# Fitting a minibinder to a zinc-ribbon domain-containing protein

The surface this binder covers is made of helices and neighbouring loops, where phenylalanine, leucine, alanine and proline side chains lie beside a glutamine and a glutamate. It belongs to a zinc-ribbon domain-containing protein from Bacillaceae, and the 69-residue starting design meets it mainly through its first helix.

Target sequence: MNEENCLAKVKPEIAKQWHPTKNGELTPVDVTIGSHKEVWWYCYKGKAHTHEWKMAIYNKKRGSCPFCSGHKVSLDNCLATKFPQLAEEWDFEKNGSLTPFDIGAYSNKEVWWCTKENGSWKAKVLNRVKVFENK

Starting design: MREIRPSDDLTIIFSPDGEVIIVVKLTPRLLKFMVRLMRYLDERGIKYKVKKENGRLILFIDLEEEEHQ

Modelled complex:
Amino acid sequence: MNEENCLAKVKPEIAKQWHPTKNGELTPVDVTIGSHKEVWWYCYKGKAHTHEWKMAIYNKKRGSCPFCSGHKVSLDNCLATKFPQLAEEWDFEKNGSLTPFDIGAYSNKEVWWCTKENGSWKAKVLNRVKVFENK
Amino acid sequence: MREIRPSDDLTIIFSPDGEVIIVVKLTPRLLKFMVRLMRYLDERGIKYKVKKENGRLILFIDLEEEEHQ
């Protein structure tokens, strides 16, 4: 036990999300809740992709996961998985390295689409999804 | 299990219980193929799961009527 204010003692619910293997010898008893160290976190809810990410200790909130909230993209929440019919209209040439597996299904990002009927155009993913869901 | 490799970037595995597994590298051409396949499966109500592992996309297709007595 390092200190009375170590992460494991002060905020055990946050310590439960400490990554089991990616933090080397560093553990929740070795750091304080105010530490600026970036460490690996884990969320057990990942299915298609492991929910793991780096974040400074002082920024970590109880129960948070950027993949569950949609702030970070995973195969669990990407356009290709959620809406494959819309993902088929993705313009793979104009979008470059960005693919429907790399973008959230409700992203406000503007991307290129193409169909035989309309050629290529830009539109926000979210707007396309909202129109598709209303059909 | 039977395995077919049409190219270095594409592997198809046939499980004895009727599951088909498709493994692709993350190239634009193969990703477009995977999206079209996922669209086709959705249209026919065929269940599938997708995973990403070691720089590859893996599609697990569950052929619904495969029952072993």

All structures and binding effects here come from computation, not from measurement. Each mutant is made from, and compared with, the best design so far, called the template.

## 1. L31F

How should the L31F mutant rank against the template in binding the target?

Result: About level, by prediction, so the template stays. Leu31, in the binder's first helix, rests against target Phe92, Thr99 and Phe101. Phenylalanine gives up Thr99 and adds target Ala80, Ala87, Glu88 and Pro100, but the binder shifts, making and breaking contacts elsewhere. The gains and losses may cancel.

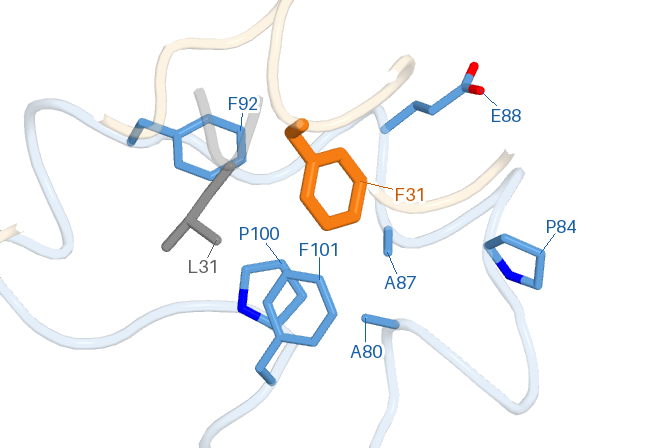
L31F near target Phe92 and Phe101, with the old side chain gray, the new one orange and target residues blue. Dashes in these pictures mark polar contacts in a single prediction; the description keeps to bonds found in a majority of the models.

## 2. L31R

Would L31R hurt how this binder sticks to the target?

Result: Yes, it is predicted to hurt badly, and Leu31 stays. Leucine lies against target Phe92 and Phe101, whereas the arginine mutant cannot be placed reliably on the target. Burying a charge among these nonpolar rings is probably too costly.

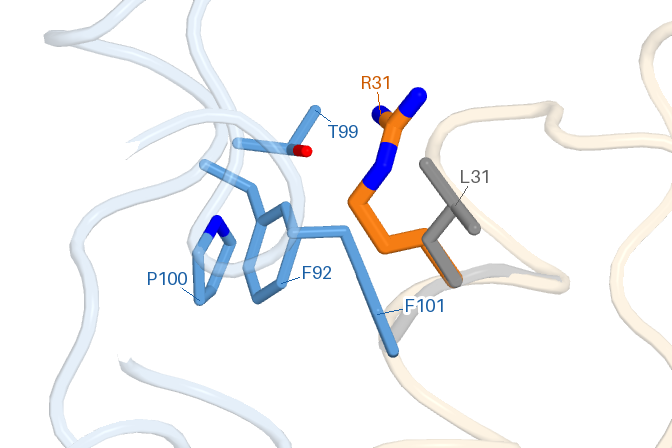
L31R laid onto the template's pose, with target Phe92, Thr99, Pro100 and Phe101.

## 3. R39H

What would you expect R39H to do to the strength of binding, if anything?

Result: It is predicted to strengthen it, and this mutant becomes the template. Arg39, on the binder's first helix, touches target Pro84 and Gln85 and forms a salt bridge with Glu88. Histidine keeps these neighbours and hydrogen-bonds to Glu88 instead. Its compact ring may supply a polar partner while giving up less freedom of movement than arginine.

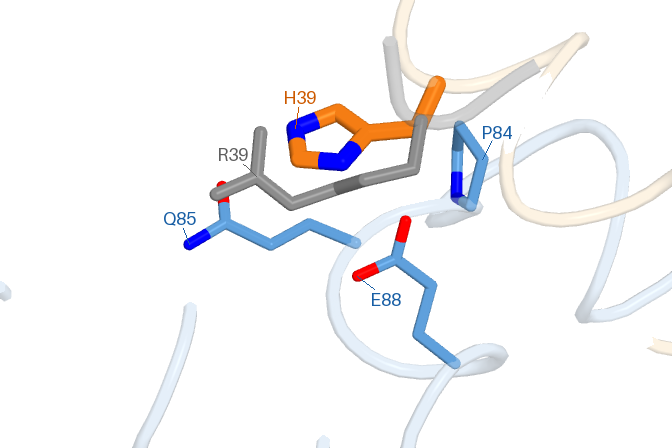
R39H beside target Pro84, Gln85 and Glu88.

## 4. R36K and H39F

How do R36K and H39F together alter the way the binder recognises the target?

Result: Predicted recognition worsens sharply, and neither edit is kept. On the binder's helix, Lys36 touches target Glu88 as arginine does. Phe39 keeps target Pro84 and Gln85 but loses Glu88, hydrogen bond included, and binder Met38 leaves target Ala80. The lost bond is a plausible cause, though this mutant cannot separate the edits.

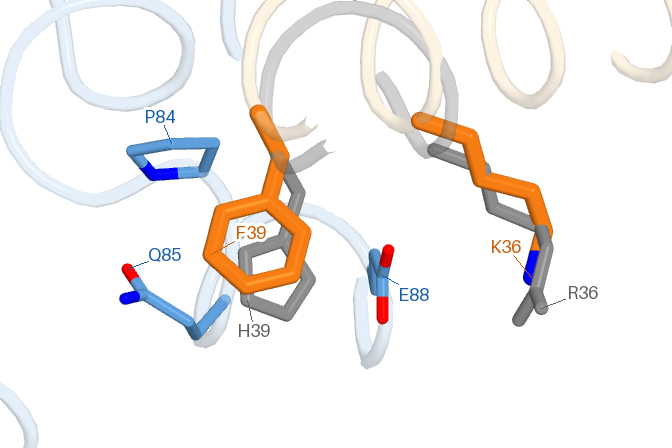
R36K and H39F with target Pro84, Gln85 and Glu88.

## 5. L31P

Where should the L31P mutant rank against the template?

Result: Far below it in predicted binding, so the edit is dropped. Proline meets target Phe92, Thr99 and Phe101 just as leucine does, and binder Met34 even gains Phe101, so the contacts do not explain the fall. Proline lacks a backbone amide hydrogen and may unsettle the helix.

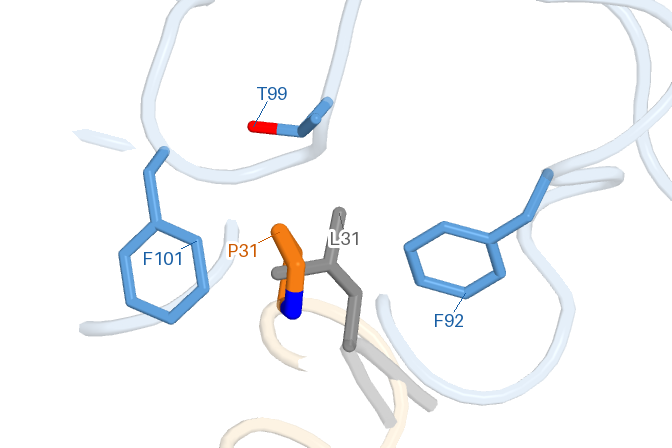
L31P against target Phe92, Thr99 and Phe101.

## 6. V35I

Would V35I hurt the binder's hold on the target?

Result: No, it is actually predicted to help, and V35I joins R39H in the template. Val35, on the binder's helix, contacts target Pro84, Ala87, Glu88 and Phe101. Isoleucine keeps these and reaches Phe92 and Pro100, although binder Met38 loses target Ala80. The extra carbon seems to fill a largely nonpolar space more completely.

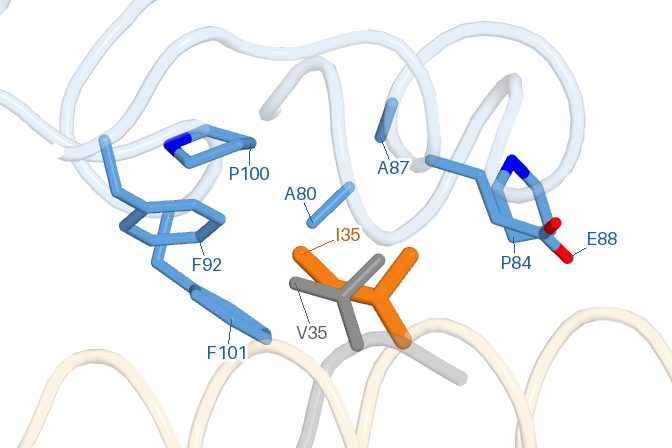
V35I among target Pro84, Ala87, Glu88, Phe92, Pro100 and Phe101.

## 7. H39F

What effect, if any, would you expect from H39F alone?

Result: Much weaker predicted binding, so His39 stays. Phenylalanine again keeps target Pro84 and Gln85 while losing Glu88. Binder Ile35 also parts from target Phe92, and binder Leu57 from target Leu75. This edit is harmful even without R36K, which suggests that a ring is not enough: the position needs a hydrogen-bond donor for the glutamate, as both histidine and arginine provide.

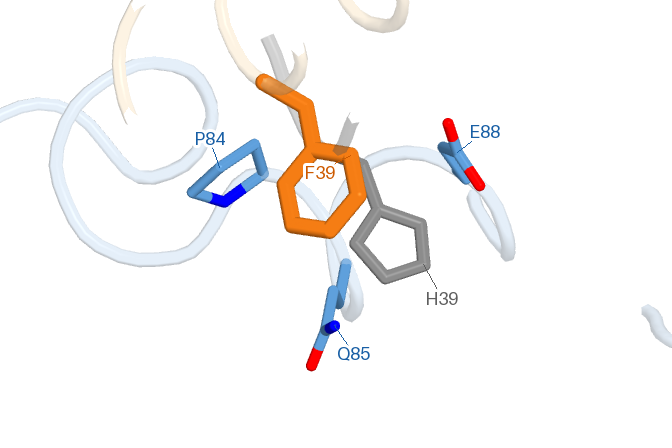
H39F beside target Pro84, Gln85 and Glu88.

## 8. R36F and H39K

How does pairing R36F with H39K alter recognition of the target?

Result: Modelled recognition becomes much worse, and both edits are dropped. Binder Arg36 lies against target Glu88, which Phe36 only grazes. Binder Lys39 keeps histidine's neighbours and swaps the hydrogen bond to Glu88 for a salt bridge, while binder Ile35 loses target Phe92. Either edit could be responsible, but a salt bridge here does not guarantee a good prediction.

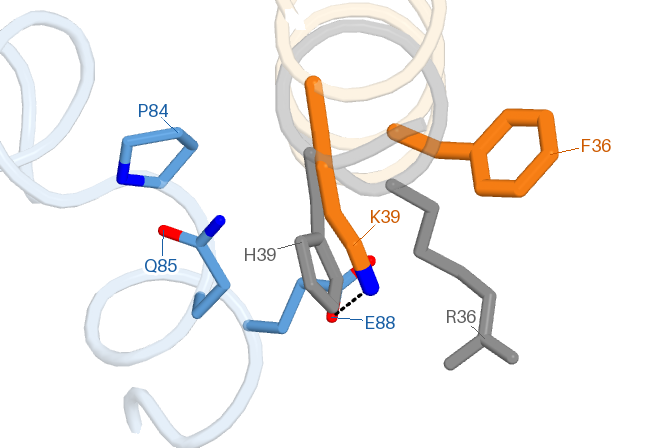
R36F and H39K with target Pro84, Gln85 and Glu88.

## 9. K32T

How should the K32T mutant compare with the template in binding?

Result: It is predicted to rank below the template and is set aside. Lys32, on the binder's helix, leans on target Phe92. Threonine hardly reaches that ring, and binder Ile35 loses it too. Lysine's long carbon chain probably offers a packing surface that a short, branched side chain cannot.

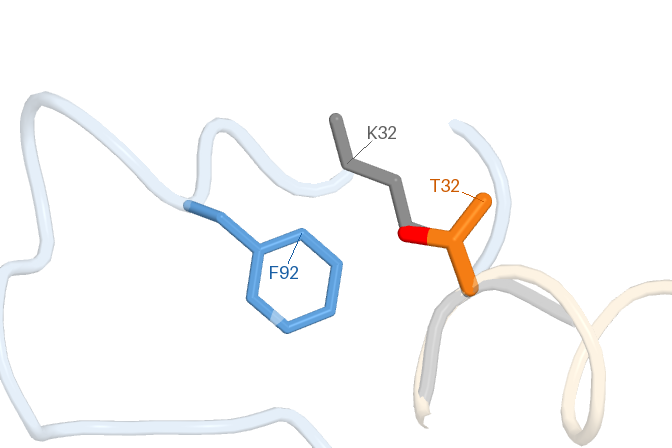
K32T next to target Phe92.

## 10. I35M and V50P

Would I35M together with V50P hurt how the binder sticks?

Result: Yes, the predicted harm is large, and neither edit is kept. In the template, Ile35 nestles between a target helix and loop, and Val50, on the binder's fourth strand, touches target Leu75. The mutant has no dependable bound structure. Proline could disrupt the strand, flexible methionine could fit poorly, or both.

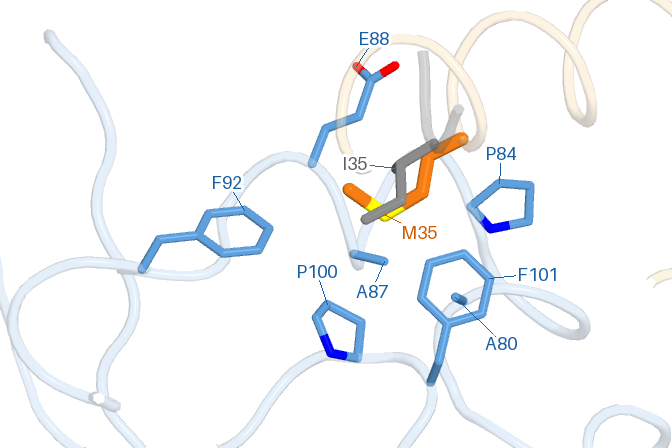
The I35M edit among target Ala80, Pro84, Ala87, Pro100 and Phe101.

## 11. L57A

What would you expect L57A to do to binding strength?

Result: It is computed to weaken it greatly, so Leu57 stays. From the binder's fifth strand, leucine contacts target Leu75 and Phe101. With alanine, the binder's position on the target becomes uncertain. A methyl group is probably too short to span these loop residues, and it may also give the binder's own fold less support.

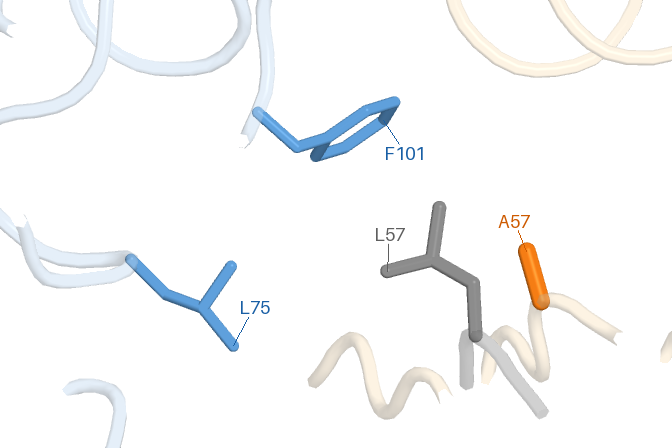
L57A with target Leu75 and Phe101.

## 12. K32R and Y48W

How do K32R and Y48W change the way the binder recognises the target?

Result: Predicted recognition improves, and both edits enter the template. Binder Arg32 keeps lysine's contact with target Phe92. On the binder's fourth strand, Tyr48 only brushes target Thr81, whereas the larger tryptophan settles against it. Binder Ile35 gains target Ala80, and binder Met38 gains target Pro84. Closer packing may explain the improvement, but neither edit can take the credit alone.

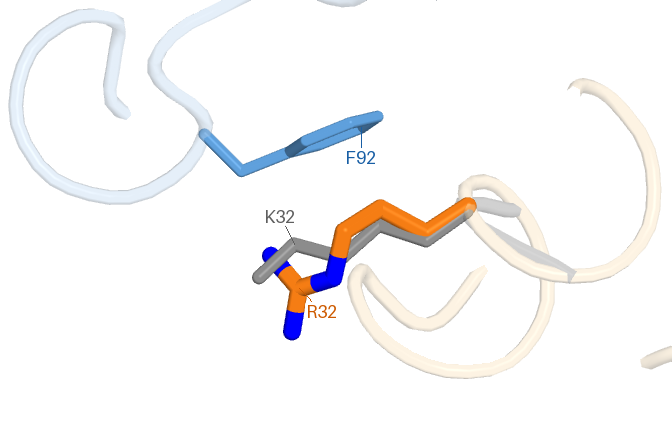
The K32R edit beside target Phe92.

## 13. I35Y

Where should the I35Y mutant stand relative to the template?

Result: Far below it in modelled binding, so Ile35 stays. Isoleucine is surrounded by target Ala80, Pro84, Ala87, Glu88, Pro100 and Phe101. With tyrosine, no convincing bound arrangement emerges. A space that accepts valine and favors isoleucine probably cannot hold a bulky ring tipped with a hydroxyl.

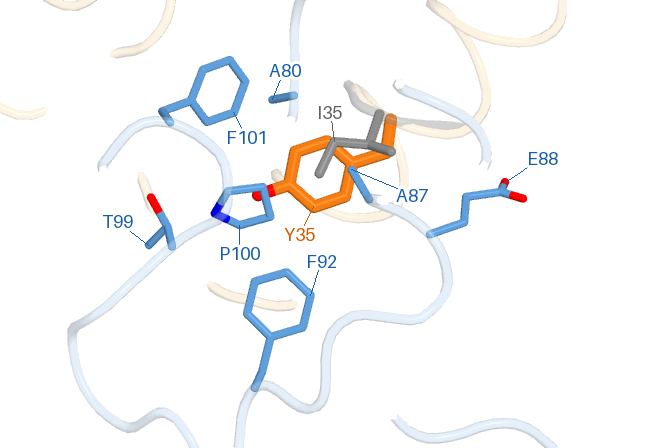
I35Y among target Ala80, Ala87, Glu88, Phe92 and Phe101.

## 14. V50L

Would V50L hurt the binder's grip on the target?

Result: No, it is predicted to have no real effect, and the template keeps Val50. Leucine preserves this strand position's contact with target Leu75 and adds Phe101. However, binder Ile35 loses target Ala80 and binder Met38 loses target Pro84, so the strand's gain may be offset along the helix.

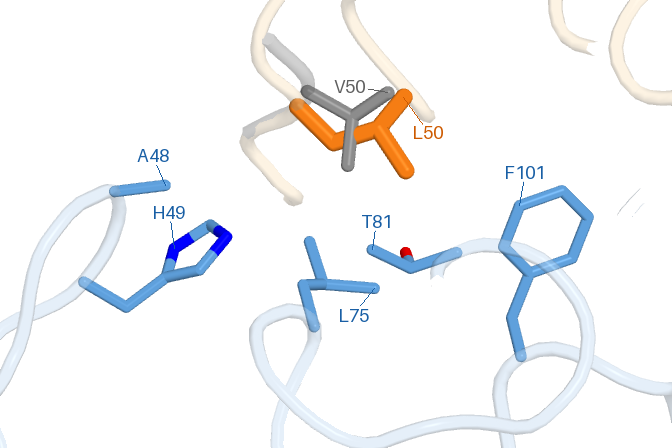
V50L near target Leu75, Thr81 and Phe101.

## 15. K51A

What, if anything, should K51A do to the strength of binding?

Result: Probably nothing, according to the prediction, and the template is unchanged. Lys51, on the binder's fourth strand, only skims target Ala48 and Leu75, and alanine still skims Leu75. A salt bridge appears between binder Lys52 and target Asp102 without a clear benefit. Position 51 seems too peripheral for trimming it to matter.

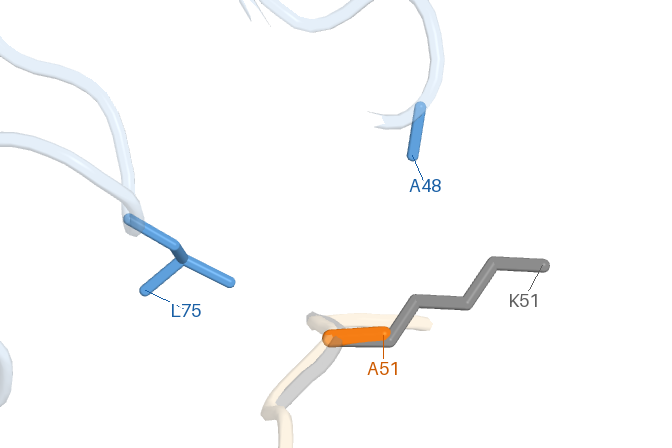
K51A with target Ala48 and Leu75.

## 16. W48F

How does W48F alter recognition of the target?

Result: Computed recognition worsens, so Trp48 stays. Tryptophan rests on target Thr81, while phenylalanine makes no lasting contact with the target. Binder Ile35 loses target Ala80, though binder Asp42 gains target Pro84. Since tyrosine also scarcely reaches Thr81, tryptophan's larger ring system probably closes a gap that a single ring leaves open.

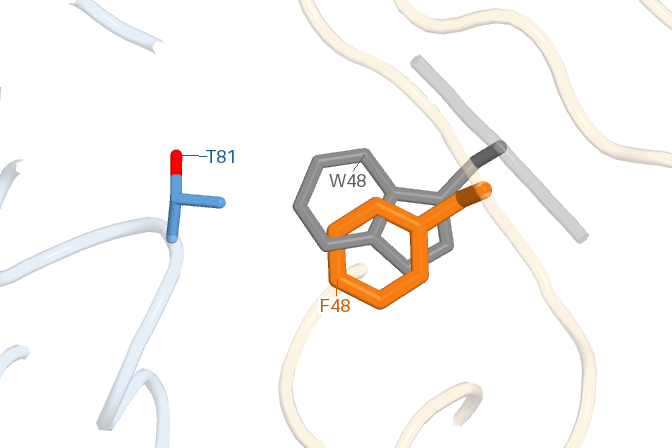
W48F beside target Thr81.

## 17. M38A

How should the M38A mutant rank against the template?

Result: Far below it in predicted binding, and Met38 is retained. From the binder's helix, methionine reaches target Thr81, Pro84 and Phe101, whereas alanine holds no consistent contact. Removing the long nonpolar side chain probably leaves a cavity in the interface.

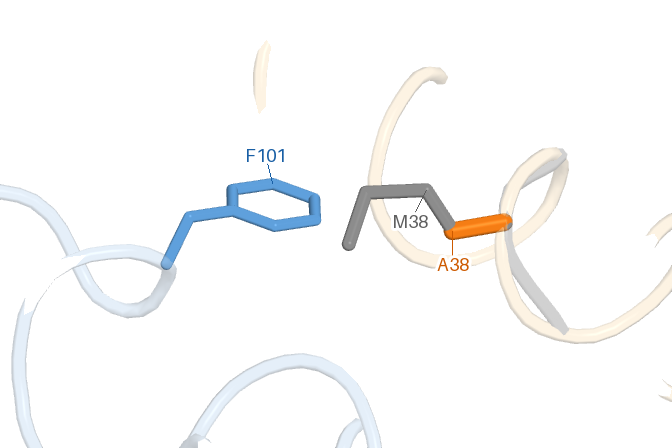
M38A near target Phe101, with the old binder laid onto the new pose.

## What this target wants from a binder

The best design is mutant 12, which carries K32R, V35I, R39H and Y48W. It is predicted to bind far better than the starting design, and its interface is modelled with confidence.

Final design: MREIRPSDDLTIIFSPDGEVIIVVKLTPRLLRFMIRLMHYLDERGIKWKVKKENGRLILFIDLEEEEHQ

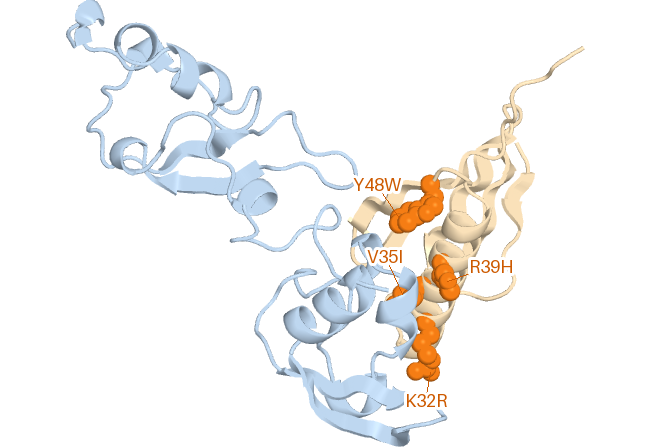
The final complex, with the target pale blue, the binder pale orange and side chains that differ from the start as orange spheres.

The predictions favor a nonpolar centre around target Phe101, formed by binder Leu31, Ile35 and Met38 on the helix and Leu57 on a strand. Size matters: position 31 tolerates phenylalanine, but position 35 does better with isoleucine than with smaller valine or bulky tyrosine.

Around this centre, they favor a hydrogen-bond donor at binder position 39 facing target Glu88, with histidine the best of those tried and binder Arg36 alongside. They also favor a long side chain at position 32 against target Phe92, and tryptophan at 48 against target Thr81. Binder position 50 accepts valine or leucine, and 51 accepts lysine or alanine.

The predictions argue against arginine or proline at binder position 31, threonine at 32, phenylalanine at 39 or 48, and alanine at 38 or 57. An added contact or salt bridge does not by itself improve predicted binding, so each edit is best judged together with what changes across the rest of the interface.